# Designing a minibinder for an RNA 2',3'-cyclic phosphodiesterase

How do you grip a surface that is both charged and greasy? This site, on an RNA 2',3'-cyclic phosphodiesterase from Eubacteriales, sets arginines and lysines among phenylalanines, valines and prolines. A binder must make up for the water it strips from those charges while covering the nonpolar patches between them.

Here is the target: MQNLRLFIAIDVPDSLKNSLTELQRTIFADSSVKLVEQQNLHLTLKFLGETPGDKCPDIVQAMQQTVIGCPPFQLRLHGLGIFPTRGNPKVVWVGIGGARGKLITLQQNLEQNLAGFGFPVEGRKYSPHLTLGRLREPLNLNQLQTNIGRYREQEFGAWQVSAIKLMQSTLTKAGPIYKVLATIPLG

And here is our starting binder, 63 residues long: MSRKEEILELMLRLSPTEFYNRVFPENKELIKEILEDDEIFDRFPDDMFEMLIQYLDDDEEEW

Predicted structure:
Amino acid sequence: MQNLRLFIAIDVPDSLKNSLTELQRTIFADSSVKLVEQQNLHLTLKFLGETPGDKCPDIVQAMQQTVIGCPPFQLRLHGLGIFPTRGNPKVVWVGIGGARGKLITLQQNLEQNLAGFGFPVEGRKYSPHLTLGRLREPLNLNQLQTNIGRYREQEFGAWQVSAIKLMQSTLTKAGPIYKVLATIPLG
Amino acid sequence: MSRKEEILELMLRLSPTEFYNRVFPENKELIKEILEDDEIFDRFPDDMFEMLIQYLDDDEEEW
């Protein structure tokens, strides 16, 4: 039995990926940052971790149950944030607006349906965001704080969510490679 | 295998939720050391890195 490293995600269209890559260049110039590569930019719904490959049919069934009665909805990329919120920043991300309530409901339903197949429910409240990069070292906060303030209210585009995807992650020396294992259209 | 290597192996295998429930409570200081270790940085799964940062943020007044 072969284990796969899995997560469930929503794609972002290529036009928005181009805008996000341009933003990355602007805000991380000369920074020691592990950027999320353009092809890997995504909105995560749930991380599953190492999962036996024979569980994929159950995961797909839970995803199919999740999208029943959920028509496509629109999201917006809005503002910049960091994790942690106090101390030295480690992660920089773009916020999610638009039909955010529908997204949260979808994610909650996904959690419940996966729990029926033995996948633990996440204890933390789901906080939608799109990760731009990880910081290797604590930064002097001055420039990062300036950029966060500059872009706090910035809109980076909108798109219609029409599917959720089961993704496999493989770590390589050059970074993660993501493979789509299933695409489940919204209804 | 060193304790760091054992923790890193669990980070690679477990989901963030499983790791938080099973490993995180008794190993917070070592996890902080691992998150700052430049030699591990590129090997660290992105999903686990991000979730651990958020878990530490929830539990710490200062980090």

Every structure and effect we discuss is computed, and none is measured. Each trial mutates the best design so far, which we call the reference.

## Helix 4 and its flanking contacts

Trial 1 is D47E/Q54R, and the modeled complex suggests that it tightens binding. Both positions lie in the binder's helix 4. Glu47, like the shorter aspartate, forms a salt bridge with target Arg5 and rests against target Phe47. Arg54 stays against target Phe83 but gives up the glutamine's packing and hydrogen bond with target Arg124. These contacts don't explain the gain, and we can't credit either mutation alone. We carry both forward.

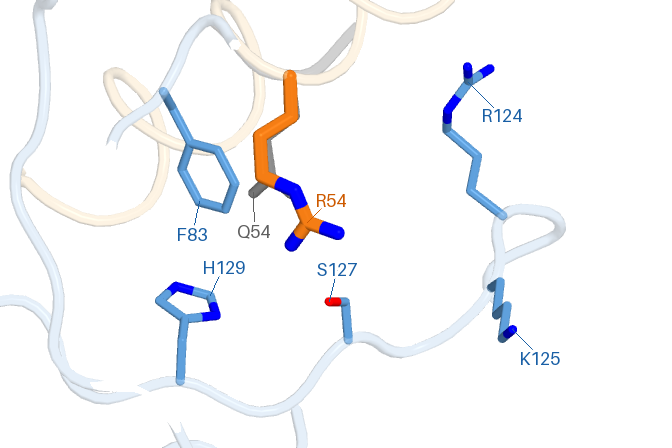
Q54R near target Phe83, Arg124 and His129, with the old side chain in gray, the new one in orange and target residues in blue. These views use one predicted model apiece and draw its polar contacts as dashes; a bond that most other predictions lack is treated as absent in the text.

Trial 2, D42M, is predicted to be a weaker binder than the reference. Asp42, in binder helix 3, forms a salt bridge with target Arg136, whereas methionine only grazes that arginine and target Lys34. Binder Arg13 also loses its hold on target Glu50. The missing charge pair is a likely cause, and we keep the aspartate.

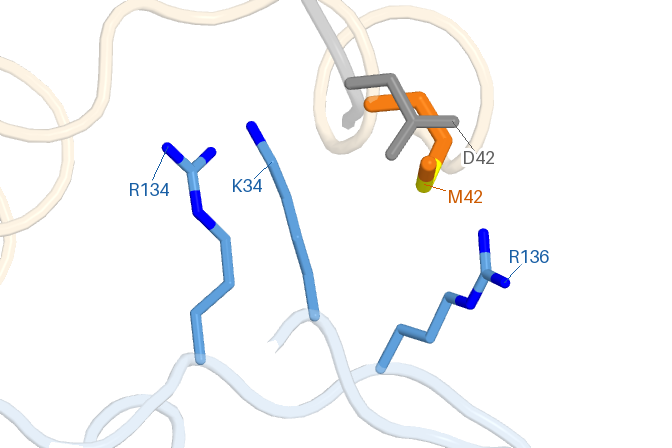
D42M with target Lys34, Arg134 and Arg136.

In trial 3, E18K/Y55Q is neutral for predicted affinity. In binder helix 2, Lys18 settles against target Pro120, which the glutamate only brushed. In helix 4, Tyr55 hydrogen-bonds to target Glu122 and leans on target Arg124, while glutamine makes a hydrogen bond to Arg124 instead. Gains and losses may cancel, and the reference stands.

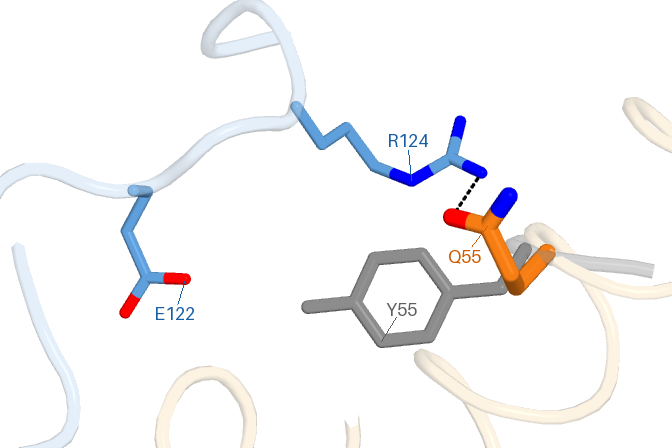
Y55Q with target Glu122 and Arg124.

Trial 4 swaps in E62H, which should leave us an equally good binder, by prediction. Neither side chain in this terminal loop touches the target consistently, so there is presumably little to gain or lose. Glu62 stays.

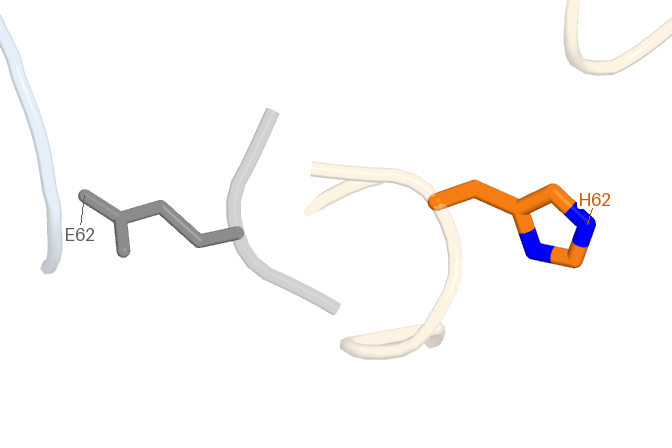
E62H, with the old binder laid onto the new pose and no target residue near enough to draw.

## The face of helix 4 and the neighboring helices

For F49W, trial 5, we'd expect weaker binding than the reference's. Phe49, in binder helix 4, lies against target Lys90, Val91 and Arg134, where the valine and the carbon stems of the basic residues offer a nonpolar bed. Tryptophan keeps only Arg134, and binder Arg13 again loses target Glu50. The double ring probably fits this space poorly, and we leave it behind.

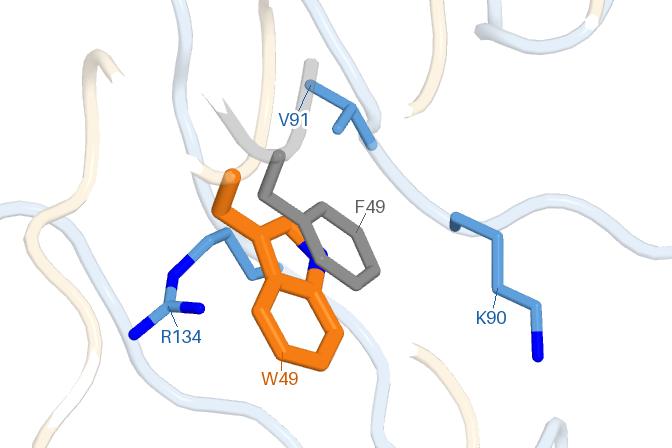
F49W with target Lys90, Val91 and Arg134.

Trial 6 is F49Y, and here the model suggests tighter binding. Tyrosine preserves the phenylalanine's contacts with target Lys90, Val91 and Arg134. Elsewhere, binder Asp46 now packs against Arg134 and binder Glu60 gains a backbone hydrogen bond with target Arg86, though binder Asp38 loses a salt bridge to target Arg136. Perhaps a single ring keeps the fit while its hydroxyl suits the polar surroundings, but we see no hydrogen bond from it. Tyr49 joins the reference.

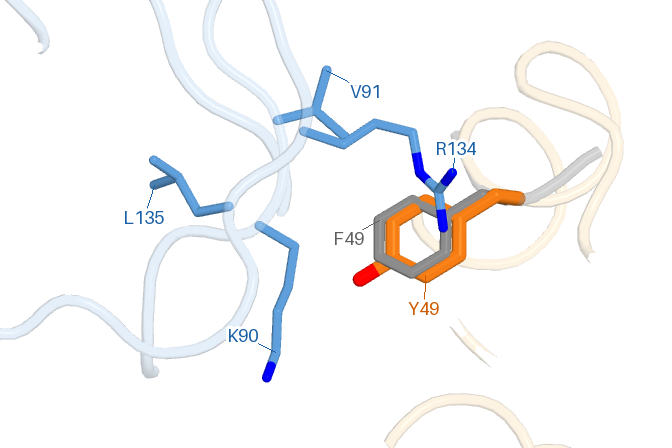
F49Y with target Lys90, Val91, Arg134 and Leu135.

Trial 7, L12S, is predicted to bind about as well as the reference. This position in binder helix 1 makes a backbone hydrogen bond with target Arg5, and serine keeps it. That may be why the side chain matters so little here. We stay with leucine.

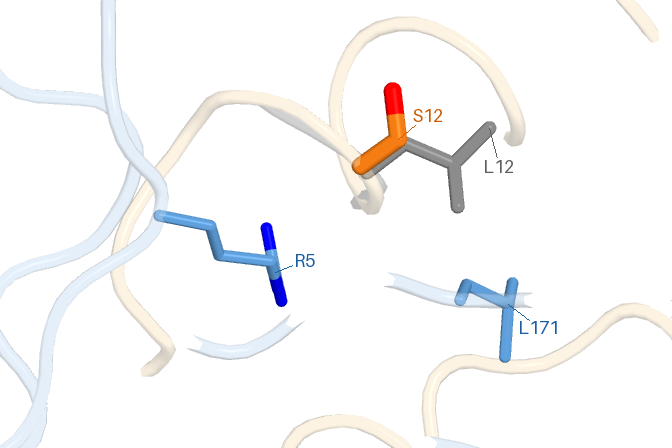
L12S with target Arg5 and Leu171.

In trial 8, N21V/E47L sharply reduces predicted affinity. Binder Asn21, in helix 2, only skims target Pro120, and valine makes no lasting contact. Leu47 packs against target Phe7 and Phe47 but cannot replace the glutamate's salt bridge to target Arg5. That lost bridge is the natural suspect, although the valine could also disturb its helix. We take neither mutation.

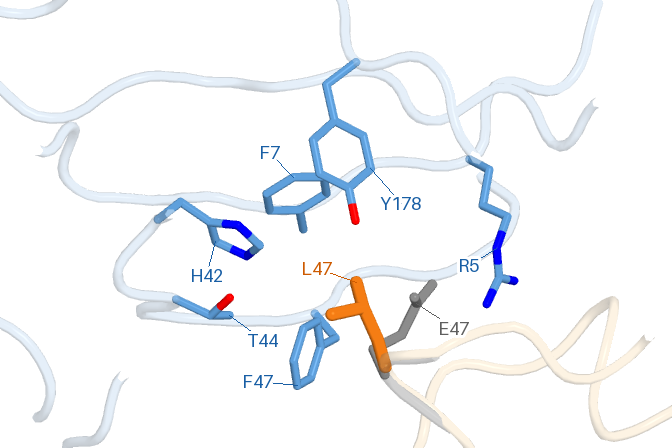
E47L with target Arg5, Phe7 and Phe47 among the surrounding residues.

Trial 9 swaps in D57E, giving what is modeled as a stronger binder. Asp57, late in binder helix 4, touches target Pro84 and hydrogen-bonds to the side chain and backbone of target Thr85. Glutamate keeps all of this, adds packing against Thr85 and reaches the backbone of target Arg86, while binder Glu60 lets go of that residue. The extra methylene plausibly places the same carboxylate better along this loop. Glu57 enters the reference.

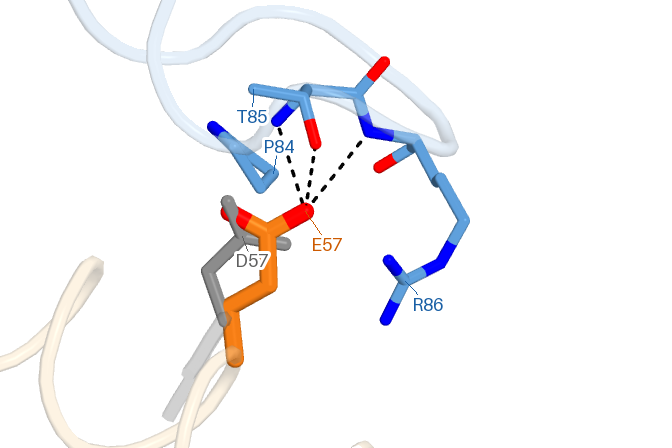
D57E with target Pro84, Thr85 and Arg86.

For E50V, trial 10, we'd expect binding on par with the reference's. Binder Glu50, in the middle of helix 4, packs against target Phe83, Val91 and His129 and hydrogen-bonds to target His129 and Thr131. Valine retains only Phe83 and Val91. Why is there no penalty? Possibly those hydrogen bonds just repay the cost of taking a carboxylate out of water. We keep the glutamate.

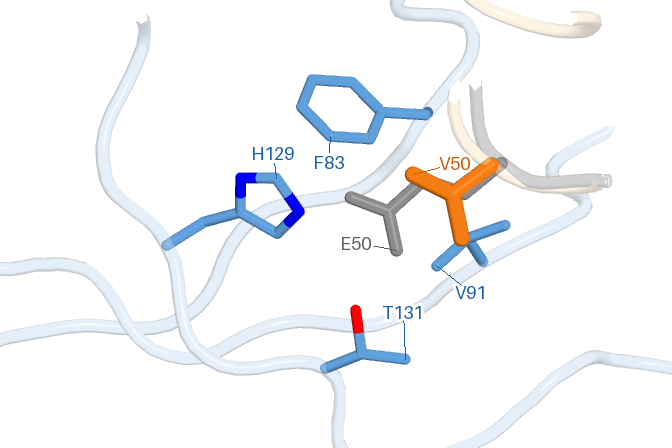
E50V with target Phe83, Val91, His129 and Thr131.

Trial 11 is N21R, and the modeled complex suggests no real change in binding. Where binder Asn21 skims target Pro120, arginine reaches the backbone of target Val121 with a hydrogen bond. Such a bond at the edge of the site probably competes with water and earns little. The reference is unchanged.

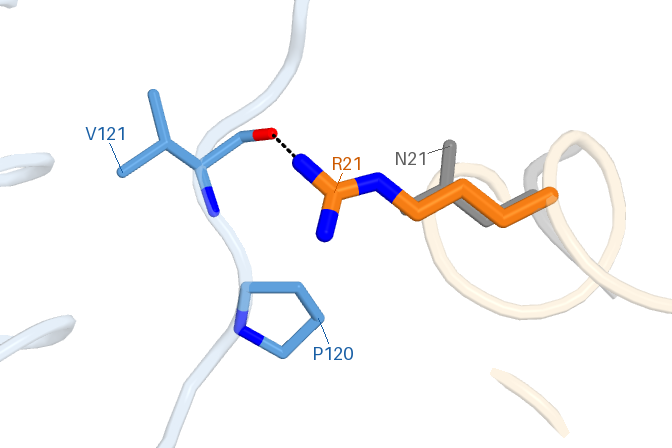
N21R with target Pro120 and Val121.

## The loops and helix ends

Trial 12, S15T/D46W, is predicted to be a much weaker binder. At binder loop position 15, threonine rests on target Leu48 just as serine does. At the start of helix 4, Asp46 forms salt bridges with target Lys34 and Arg134. Tryptophan trades them for broad packing that extends to target Val36, Thr131 and Pro176. More contact evidently need not help. Losing the acid between these basic residues is the likelier cause, though it isn't tested alone, and we drop both mutations.

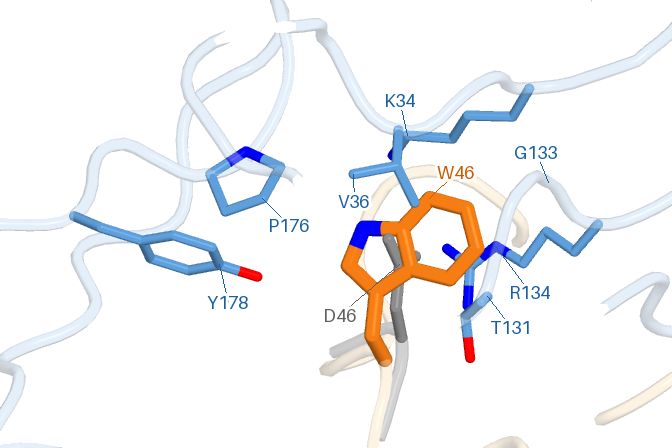
D46W with target Lys34, Val36, Thr131, Arg134 and Pro176 among the residues drawn.

In trial 13, R13G/E61M greatly reduces predicted affinity. Binder Arg13, in helix 1, packs against target Glu50, and their backbones share a hydrogen bond. Glycine hardly makes contact, and its flexibility may loosen the helix. At the far end of helix 4, methionine gives up Glu61's packing and salt bridge with target Arg86. Either loss could matter, and the reference stays.

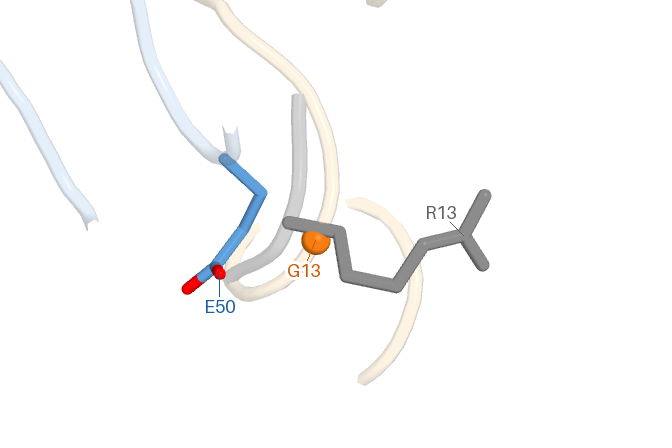
R13G with target Glu50.

Trial 14 swaps in E47N/Y49Q, leaving a far weaker binder in the prediction. In the reference, binder Glu47 lies against target Phe47, and binder Tyr49 against target Lys90, Val91 and Arg134. The variant can't be placed reliably on the target, so we can't describe its new contacts. Removing a charge and a ring together may undermine the seating of helix 4. We discard the pair.

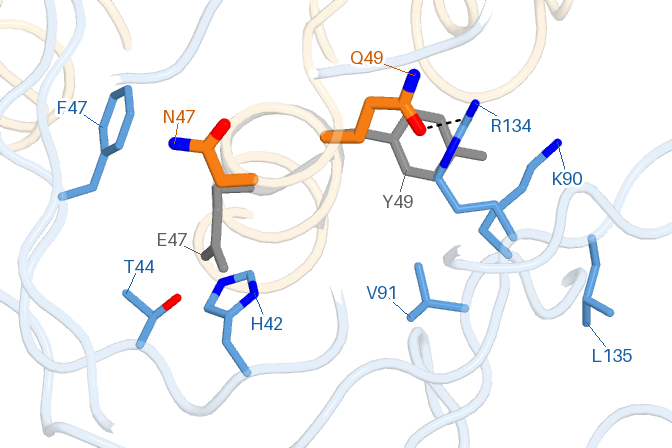
Y49Q and E47N with target Phe47, Lys90, Val91 and Arg134 among the residues drawn.

For Y20R/F44L, trial 15, we'd expect stronger binding than the reference's. Tyr20, in binder helix 2, packs and hydrogen-bonds with target Arg124. Arg20 has no stable target contact, and binder Arg54 now packs against Arg124. In the loop before helix 4, Phe44 only grazes target Arg134, whereas Leu44 makes a backbone hydrogen bond with it. The loop may sit better, but that bond also appears in variants predicted to be weaker, so it can't be the whole explanation. We keep both mutations without knowing how they share the credit.

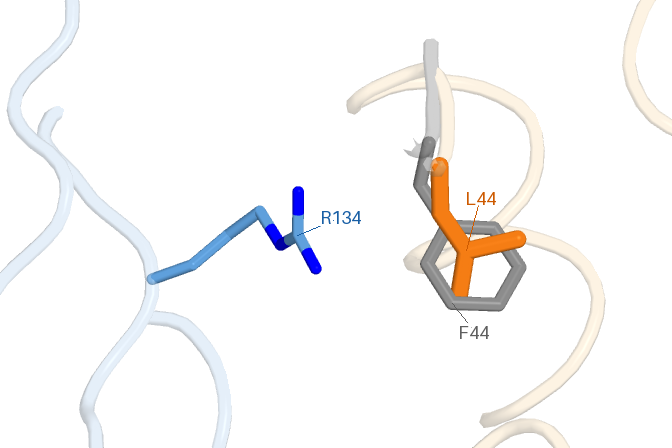
F44L with target Arg134.

## The whole interface

The best design overall comes from trial 15 and carries Y20R/F44L/D47E/F49Y/Q54R/D57E. Its interface is modeled with confidence, and it is predicted to bind far better than the starting design.

Here is its sequence: MSRKEEILELMLRLSPTEFRNRVFPENKELIKEILEDDEIFDRLPDEMYEMLIRYLEDDEEEW

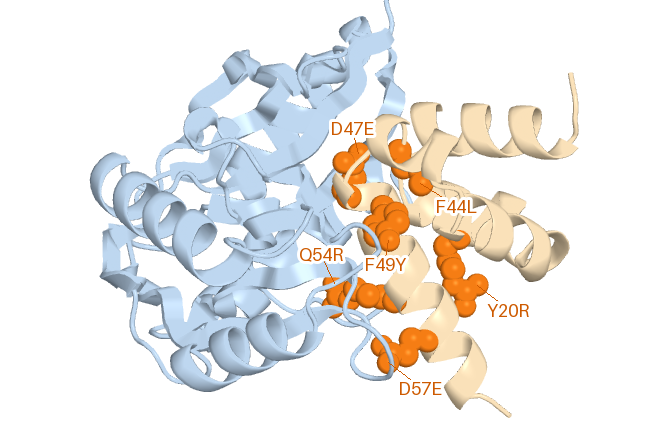
The final complex, with the target in pale blue, the binder in pale orange and side chains that differ from the start as orange spheres.

So what does this target want? The predictions favor a binder whose helix 4 carries most of the interface, with acids facing the target's basic residues. Binder Asp46 meets target Lys34 and Arg134, and binder Glu47 meets target Arg5, although the evidence for both comes from paired mutations. In helix 3, binder Asp42 meets target Arg136.

Among these charges, the predictions favor a single aromatic ring at binder position 49, with tyrosine ahead of phenylalanine. At binder position 57, they favor glutamate's longer reach toward the target loop from Pro84 to Arg86. Binder Arg13 and Glu61 seem worth keeping, since replacing them together is costly. Binder positions 12, 21, 50 and 62 each tolerate a substitution made on its own.

The things to avoid, on these predictions, are tryptophan at position 49 and nonpolar replacements for the salt-bridging acids, even when the replacement touches more of the target.